Student: The target is a bacterial methylated-DNA-[protein]-cysteine S-methyltransferase DNA binding domain-containing protein: MNDFFEQVYAIVGKIPYGKVVSYGEISWMLGRPRSAREVGRAMRFCPEKLPCHRVVRADGSITGDSHAEVRKILLENEGITFLPGGRVDMKTHRWSG

The starting nanobody, numbered sequentially, is: QVQLVESGGGLVQAGASLRLSCAASGSIFDYPEYDIGWYRQAPGKQRELVAAILFSTDKTNYADSVKGRFTISRDRAKNMVYLQMNSLKPEDTAVYYCNFDINDEDDSYESWGQGTQVTVSS

The predicted pose of the binder on its target:
């Protein structure tokens, strides 16, 4: 198992209900600035038991893959609001760690 | 486009201090999250990250070789980023560059300043 992936998943497991965090912020929480692409790679294999849907792009958009609509529904069920254009209201819902 | 202009370099004795400044302008406000970093490059060496600051949280990161001696900070009102360099050593001699980067999962944009020379004599 990639040690970096495990560190990413440890952070993901701590994201509170109703909060989100960006890929770039996770990279900084791990002390590895400029590693957002690697965080994104780890998230492709995010264990289903973790709140993987709480990780979004910096502008609040949801990564456009086959699970994007499910992730949006999960966030909406947590009370997360979306701005016009479909981006998470990051000002309100960003987790500071 | 984001424009960066460095200043504050010079020739100093070992043990001295310098403060580098990076003025950021242009479309910087188009980005909800970004970092600004200082890199340095000595002749014949690869460019290396020295310090960076994440603008959304003000979190900082430092190369091991400068921890405890260098401090990165910003003045949000002036769109300035500073690198305070204390206890300078001859090994710190390099051209120092300011860099803007949007660190996101499909990280596609960065911008560089033209650099400022720092020379530390023994």
């Amino acid at each position: 198992m990639n040690d970096f992936f495990e560190q990413v998943y440890a952070i993901v497991g701590k994201i509170p209900y109703g909060k989100v965090v960006s890929y770039g912020e996770i990279s900084w929480m791990l002390g590895r600035p400029r590693s957002a692409r690697e965080v994104g790679r780890a998230m492709r294999f995010c264990p289903e038991k973790l709140p993987c849907h709480r990780v979004v792009r910096a502008d609040g958009s949801i990564t456009g893959d086959s699970h994007a609509e499910v992730r949006k529904i999960l966030l909406e069920n947590e009370g997360i609001t979306f701005l016009p254009g479909g981006r998470v209201d990051m000002k309100t819902h960003r987790w500071s760690g | 486009q984001v424009q960066l202009v460095e200043s504050g370099g010079g020739l100093v004795q070992a043990g001295a201090s310098l403060r580098l400044s990076c003025a950021a302008s242009g479309s910087i406000f188009d980005y909800p999250e970004y970092d600004i970093g200082w890199y340095r490059q000595a002749p014949g060496k690869q460019r290396e990250l020295v310090a960076a600051i994440l603008f959304s949280t003000d979190k900082t990161n430092y190369a091991d070789s400068v921890k405890g001696r260098f401090t990165i900070s910003r003045d949000r009102a002036k769109n300035m980023v500073y690198l305070q360099m204390n206890s300078l050593k001859p090994e710190d001699t390099a051209v120092y560059y300011c860099n803007f980067d949007i660190n996101d999962e499909d990280d596609s944009y960065e911008s560089w300043g033209q650099g400022t020379q720092v020379t530390v004599s023994s």

Every structure and binding effect discussed here is computed rather than measured.

Binder Lys59, in CDR2, grazes target Trp28. True or false: p.Lys59Ser strengthens binding.

Tutor: False; predicted binding gets weaker. The mutant has no reliable pose, so I can only infer that a longer side chain helps here.

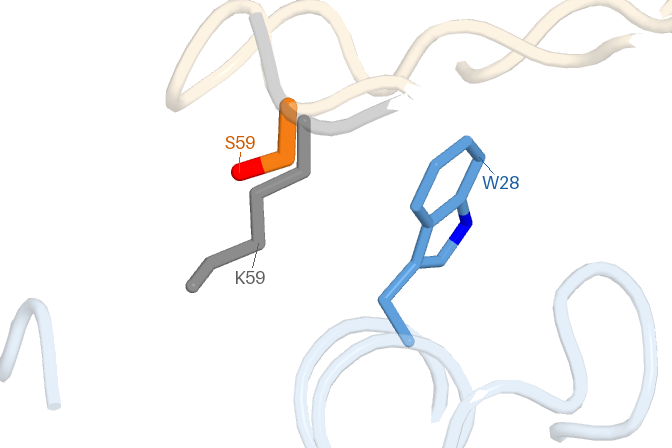
Binder mutation p.Lys59Ser, with the old side chain gray, the new one orange and target Trp28 blue. Here and below, any dashes link polar atoms that lie close in one sampled model; only those that persist from model to model count as bonds in the text.

Student: Binder Leu54 rests against target Trp28, and binder Ile36 brushes target Arg34. Might you tell me if p.Ile36Ala with p.Leu54Val makes a weaker binder?

Tutor: Yes, a far weaker one in the prediction, with no dependable pose. Both mutations remove hydrophobic bulk, but their effects cannot be separated.

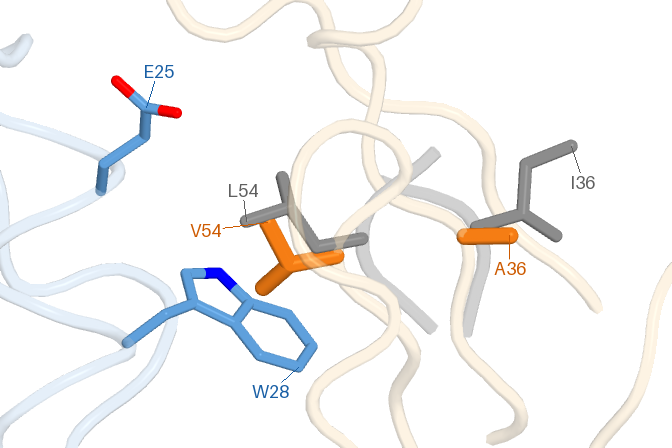
Mutations p.Leu54Val and p.Ile36Ala, laid onto the earlier pose, with target Glu25 and Trp28.

Student: In CDR3, binder Glu105 lies against target Tyr23, salt-bridges target Arg57 and hydrogen-bonds to target Thr63. Could p.Glu105Pro weaken the interaction?

Tutor: Unlikely; it is predicted to strengthen it, and this mutant becomes the running best. Proline sits against target Tyr23 and Ala36, a patch that may prefer nonpolar contact to an acid. Binder Asp104 picks up a salt bridge to target Arg57, though it loses contact with target Ala58.

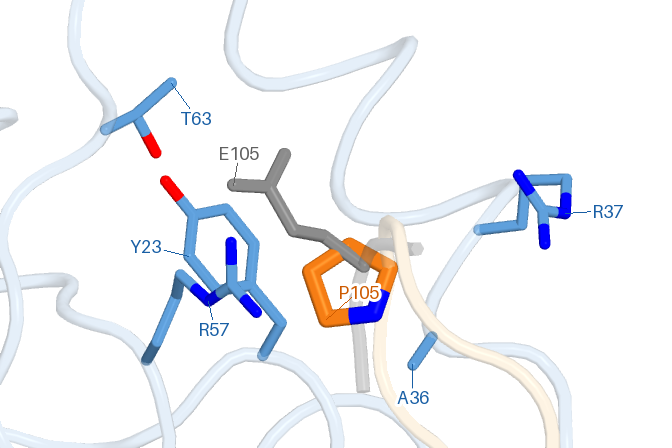
Mutation p.Glu105Pro with target Tyr23, Ala36, Arg57 and Thr63.

Student: Back to binder Leu54, on target Trp28. True or false: p.Leu54Ile strengthens binding.

Tutor: False; modelled binding gets weaker, and the placement is uncertain. Isoleucine is the same size but branches nearer the backbone, so shape probably matters beside that ring.

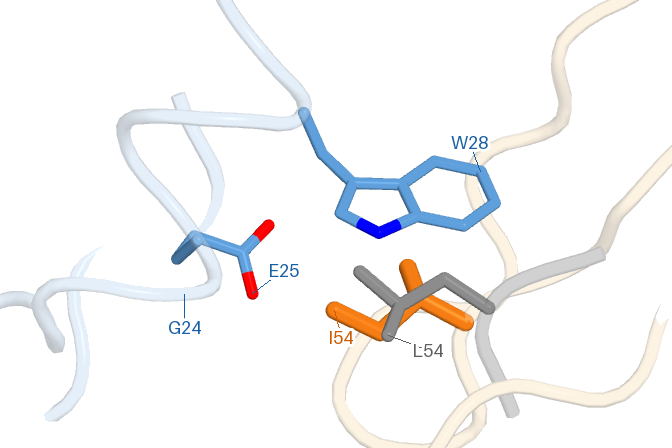
Mutation p.Leu54Ile with target Gly24, Glu25 and Trp28.

Student: Binder Pro105 now touches target Tyr23 and Ala36. I wonder whether p.Pro105Lys makes a weaker binder.

Tutor: Not weaker, just about equivalent in the prediction, so proline stays. Lysine contacts target Tyr23 and Gly40. Since such different residues both serve, the earlier gain may owe more to removing glutamate than to proline's rigidity.

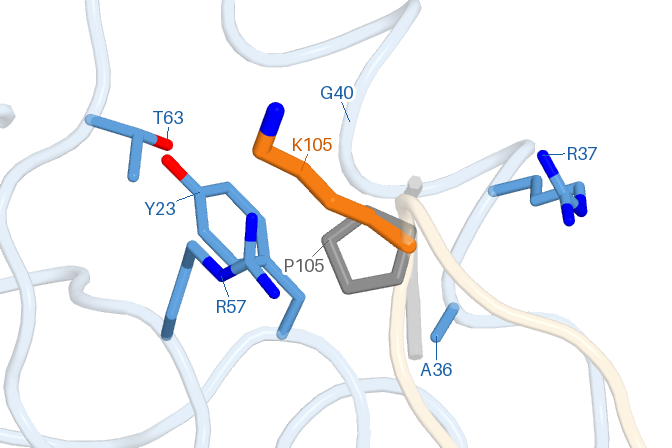
Mutation p.Pro105Lys with target Tyr23, Ala36 and Gly40.

Student: Binder Ala52, in CDR2, also leans on target Trp28. Could p.Ala52Val weaken the interaction?

Tutor: Unlikely; it is expected to stay similar, and alanine is kept. Valine additionally reaches target Pro33, while binder Tyr39 loses its packing against target Arg34, perhaps an even trade.

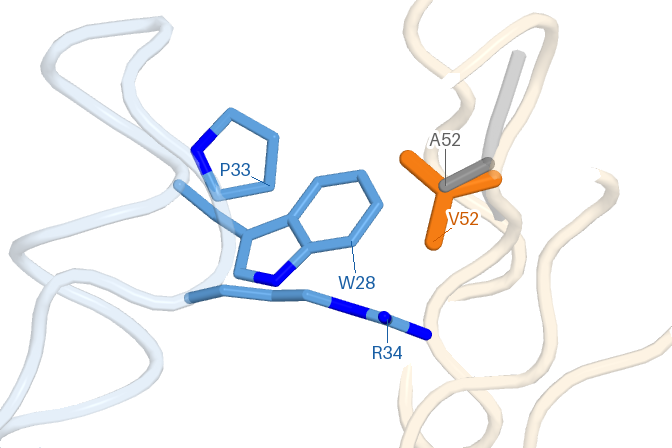
Mutation p.Ala52Val with target Trp28, Pro33 and Arg34.

Student: Binder Gly37, in CDR1, only just reaches target Arg34. True or false: p.Gly37Asn strengthens binding.

Tutor: False; computed binding gets weaker. There may be little room for a side chain, but no trustworthy pose is available to show it.

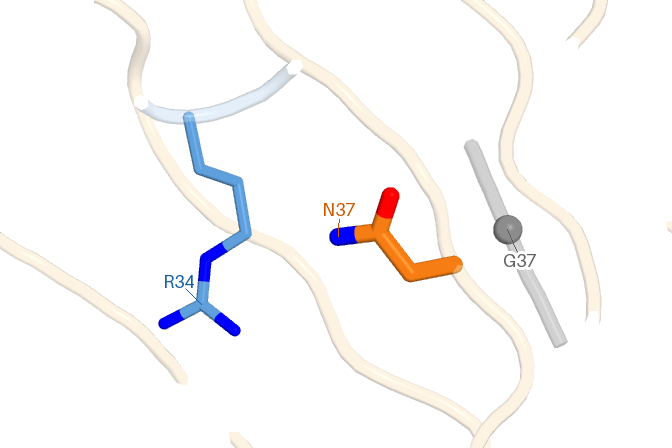
Mutation p.Gly37Asn with target Arg34.

Student: Binder Asp106, in CDR3, salt-bridges target Arg57. Might you tell me if p.Asp106Glu makes a weaker binder?

Tutor: Not weaker; predicted to be stronger, in fact, so it joins the running best. Glutamate keeps the bridge and also lies against that arginine. Its extra methylene plausibly gives a closer fit with the same charge.

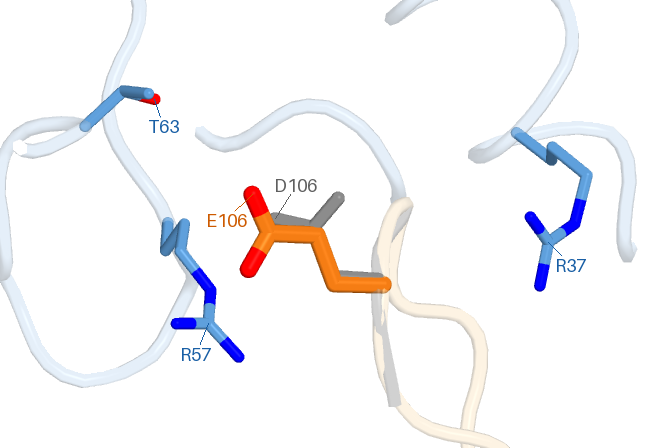
Mutation p.Asp106Glu with target Arg37, Arg57 and Thr63.

Student: Binder Lys59 skims target Trp28, Met29 and Ser96. Binder Asn103, in CDR3, hydrogen-bonds to target Ser27 and the backbone of target Ser35 and Ala36. Could p.Lys59Ile with p.Asn103Gly weaken the interaction?

Tutor: Yes, the pair is predicted to weaken it. Isoleucine settles against target Trp28, but binder Asn61 loses that contact, and glycine merely grazes target Gly24 and Ala36. The lost hydrogen bonds are a plausible cost, though this mutant isolates neither mutation.

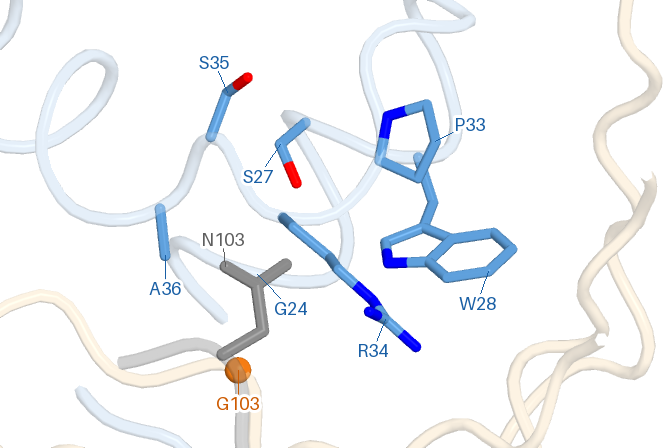
Mutation p.Asn103Gly with target Ser27, Arg34, Ser35 and Ala36.

Student: Binder Glu33, in CDR1, hydrogen-bonds to target Ser22 and salt-bridges target Arg94, but sits near the like charge of target Glu25. Binder Lys59 still has only glancing contacts. True or false: p.Glu33Thr with p.Lys59Arg strengthens binding.

Tutor: True, predicted binding improves greatly, and both enter the running best. Threonine hydrogen-bonds to target Glu25, while arginine lies on target Trp28 and bonds to the backbone of target Ser96. Binder Pro32 also gains contacts with target Met90 and Arg94. Relieved repulsion and arginine's reach may both help, despite some lost salt bridges, but the credit cannot be divided.

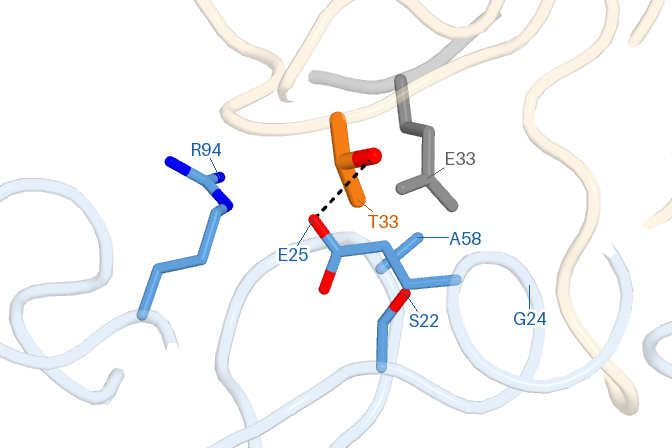
Mutation p.Glu33Thr with target Ser22, Glu25, Ala58 and Arg94.

Student: Binder Ile53, in CDR2, hardly contacts target Trp28. I wonder whether p.Ile53Leu makes a weaker binder.

Tutor: Yes, a far weaker one as modelled. Leucine's contact is just as faint, so the local contacts don't explain it. Binder Pro32 loses its hold on target Ala58, Met90 and Arg94, which suggests an indirect shift of the loops.

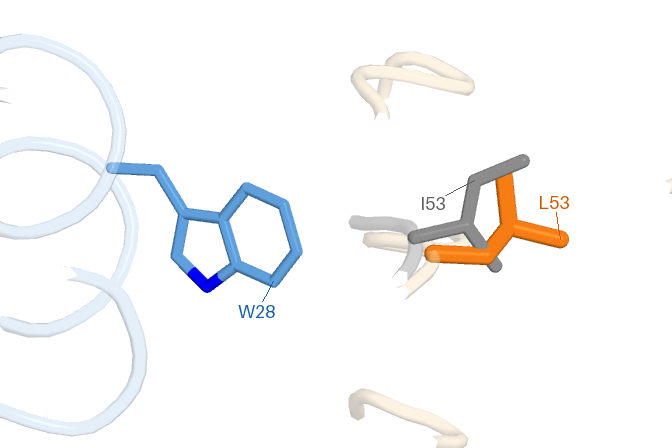
Mutation p.Ile53Leu with target Trp28.

Student: Binder Asp104 salt-bridges target Arg57 and, in the running best, hydrogen-bonds to the backbone of target Ala58. Could p.Asp104Phe weaken the interaction?

Tutor: Yes, it is expected to weaken it greatly. The ring lies against target Arg57, Ala58 and Asp59 but can make neither polar bond. Added bulk seems a poor substitute for an acid beside this arginine.

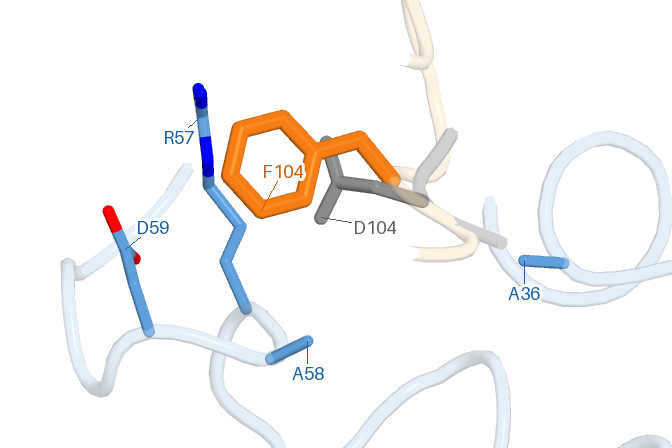
Mutation p.Asp104Phe with target Arg57, Ala58 and Asp59.

Student: Binder Asp107, in CDR3, now only brushes target Arg57. True or false: p.Asp107Glu strengthens binding.

Tutor: False; predicted binding gets weaker. Glutamate forms a salt bridge with target Arg57 but also approaches target Asp59, and that repulsion may outweigh the gain.

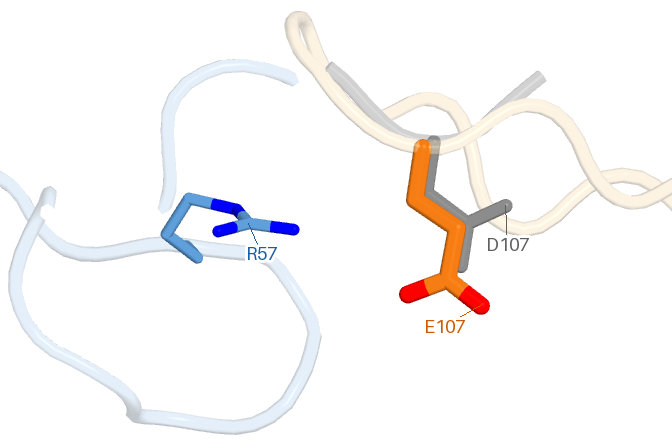
Mutation p.Asp107Glu with target Arg57.

Student: Binder Asn103 still bonds to target Ser27, Ser35 and Ala36. Might you tell me if p.Asn103Gly alone makes a weaker binder?

Tutor: Yes, a far weaker one by prediction. Glycine makes a backbone hydrogen bond with target Gly24, but the amide's network is gone, as is the bridge from binder Glu110 to target Arg34. The asparagine probably anchors CDR3.

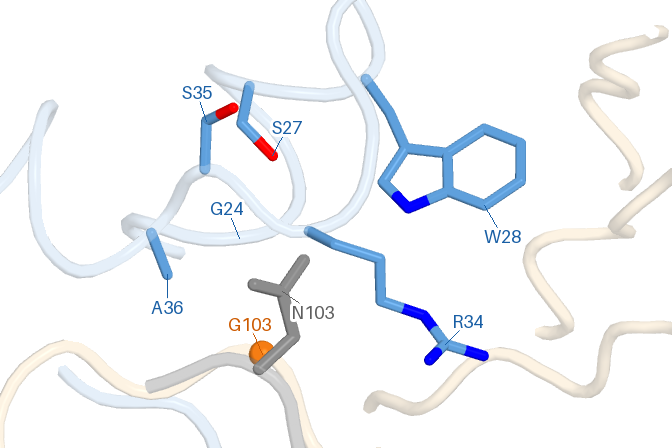
Mutation p.Asn103Gly with target Gly24, Ser27, Ser35 and Ala36.

Student: That same asparagine also rests against target Arg34. Could p.Asn103Tyr weaken the interaction?

Tutor: Yes, it is computed to weaken it sharply, leaving no convincing pose. With both glycine and tyrosine faring badly, the site appears to need a compact side chain that makes hydrogen bonds.

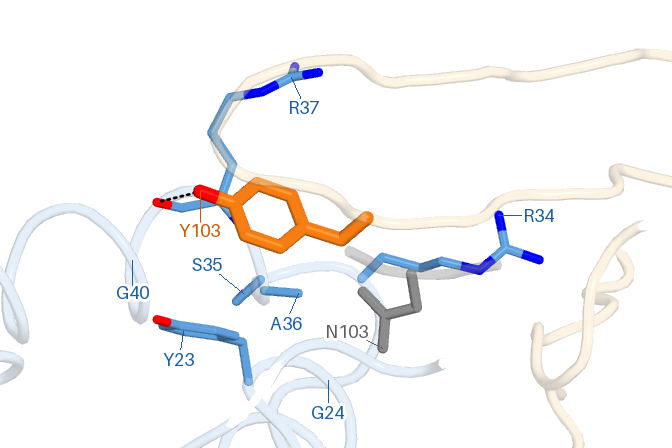
Mutation p.Asn103Tyr with target Tyr23, Arg34, Ser35 and Ala36.

Student: Binder Leu54 now contacts both Glu25 and Trp28 of the target. True or false: p.Leu54Gly strengthens binding.

Tutor: False; modelled binding gets much weaker. Glycine scarcely reaches target Trp28, and binder Pro32 loses contacts too, although binder Arg59 gains a bridge to target Glu25. Taken with the isoleucine mutant, this suggests that leucine's bulk and shape both count.

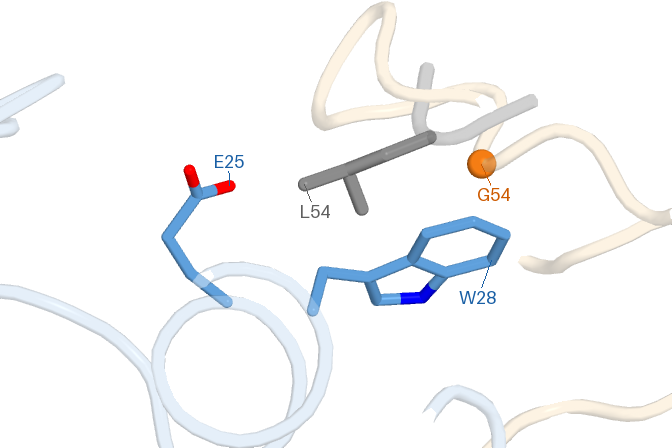
Mutation p.Leu54Gly with target Glu25 and Trp28.

Student: Binder Pro32, in CDR1, nestles against target Ala58, Asp59 and Met90, and its backbone bonds to target Arg94. I wonder whether p.Pro32Ser makes a weaker binder.

Tutor: Yes, a weaker one in the prediction. Serine keeps the contacts with target Met90 and Arg94 but loses the packing against target Ala58 and Asp59. Proline's ring likely fills this surface better and may steady the loop.

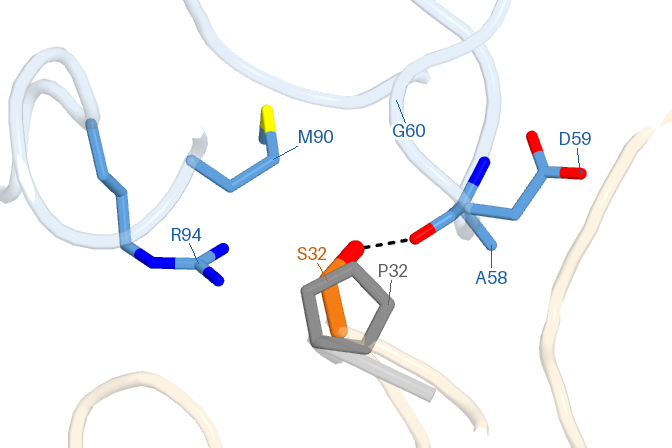
Mutation p.Pro32Ser with target Ala58, Asp59, Met90 and Arg94.

Student: Binder Asp101, in CDR3, salt-bridges target Arg34. Could p.Asp101Trp weaken the interaction?

Tutor: Yes, it is expected to. Tryptophan lies against that arginine and hydrogen-bonds to the backbone of target Pro33, which apparently does not repay the lost charge pairing.

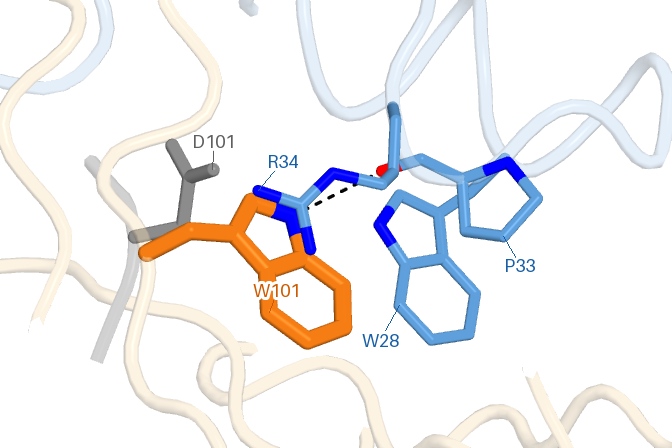
Mutation p.Asp101Trp with target Trp28, Pro33 and Arg34.

Student: Binder Ile53 still has only faint contact with target Trp28. True or false: p.Ile53Gly strengthens binding.

Tutor: False; predicted binding is essentially unchanged, so isoleucine stays. Glycine also just grazes the ring, while binder Arg59 gains contact with target Met29. The side chain seems dispensable for the interface, so leucine's penalty may reflect an awkward fit within the binder.

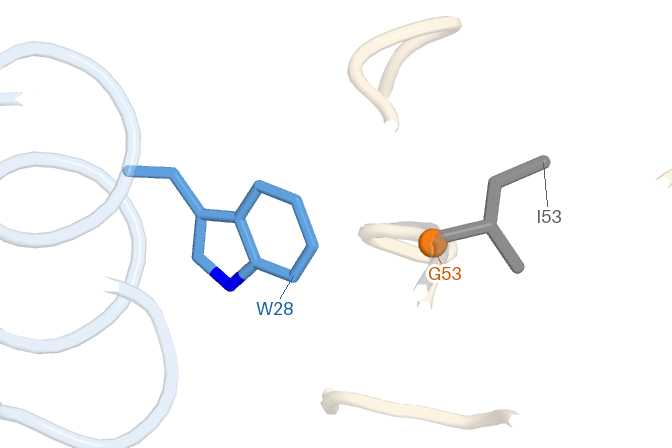
Mutation p.Ile53Gly with target Trp28.

Student: Which design comes out best overall?

Tutor: The one carrying p.Glu33Thr, p.Lys59Arg, p.Glu105Pro and p.Asp106Glu. Its interface is modelled with confidence, and it is predicted to bind far better than the start: QVQLVESGGGLVQAGASLRLSCAASGSIFDYPTYDIGWYRQAPGKQRELVAAILFSTDRTNYADSVKGRFTISRDRAKNMVYLQMNSLKPEDTAVYYCNFDINDPEDSYESWGQGTQVTVSS

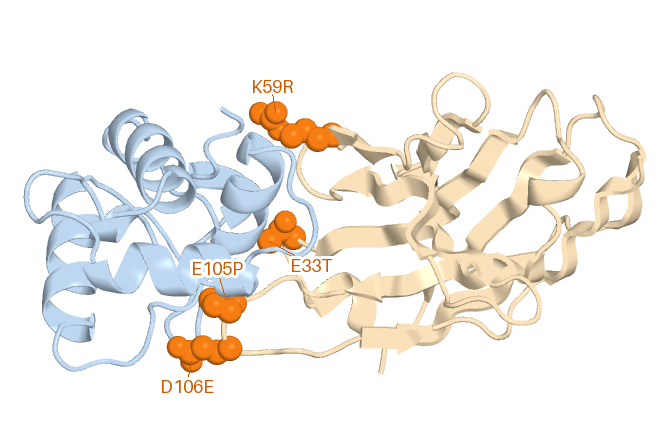
The final complex, with the target pale blue, the binder pale orange and side chains that differ from the start as orange spheres.

Student: What does this target want from a binder?

Tutor: The predictions favor acids facing its arginines: binder Asp101 at target Arg34, and binder Asp104 and Glu106 at target Arg57. They favor the compact amide of binder Asn103 for target Ser27 and the nearby backbone. For packing, they favor binder Leu54 on target Trp28, binder Pro32 by target Ala58 and Met90, and proline or lysine over glutamate at binder position 105, against target Tyr23. Binder Thr33 and Arg59 are favored as a pair, placing a neutral hydrogen-bonding group by target Glu25 and a long side chain across target Trp28.

They disfavor aromatic replacements at binder positions 101, 103 and 104, and a longer acid at 107, near target Asp59. They also advise against trimming binder positions 32 or 59 to serine or 103 to glycine, reshaping binder Leu54, and placing asparagine at 37 or leucine at 53, even though those last two positions hardly touch the target.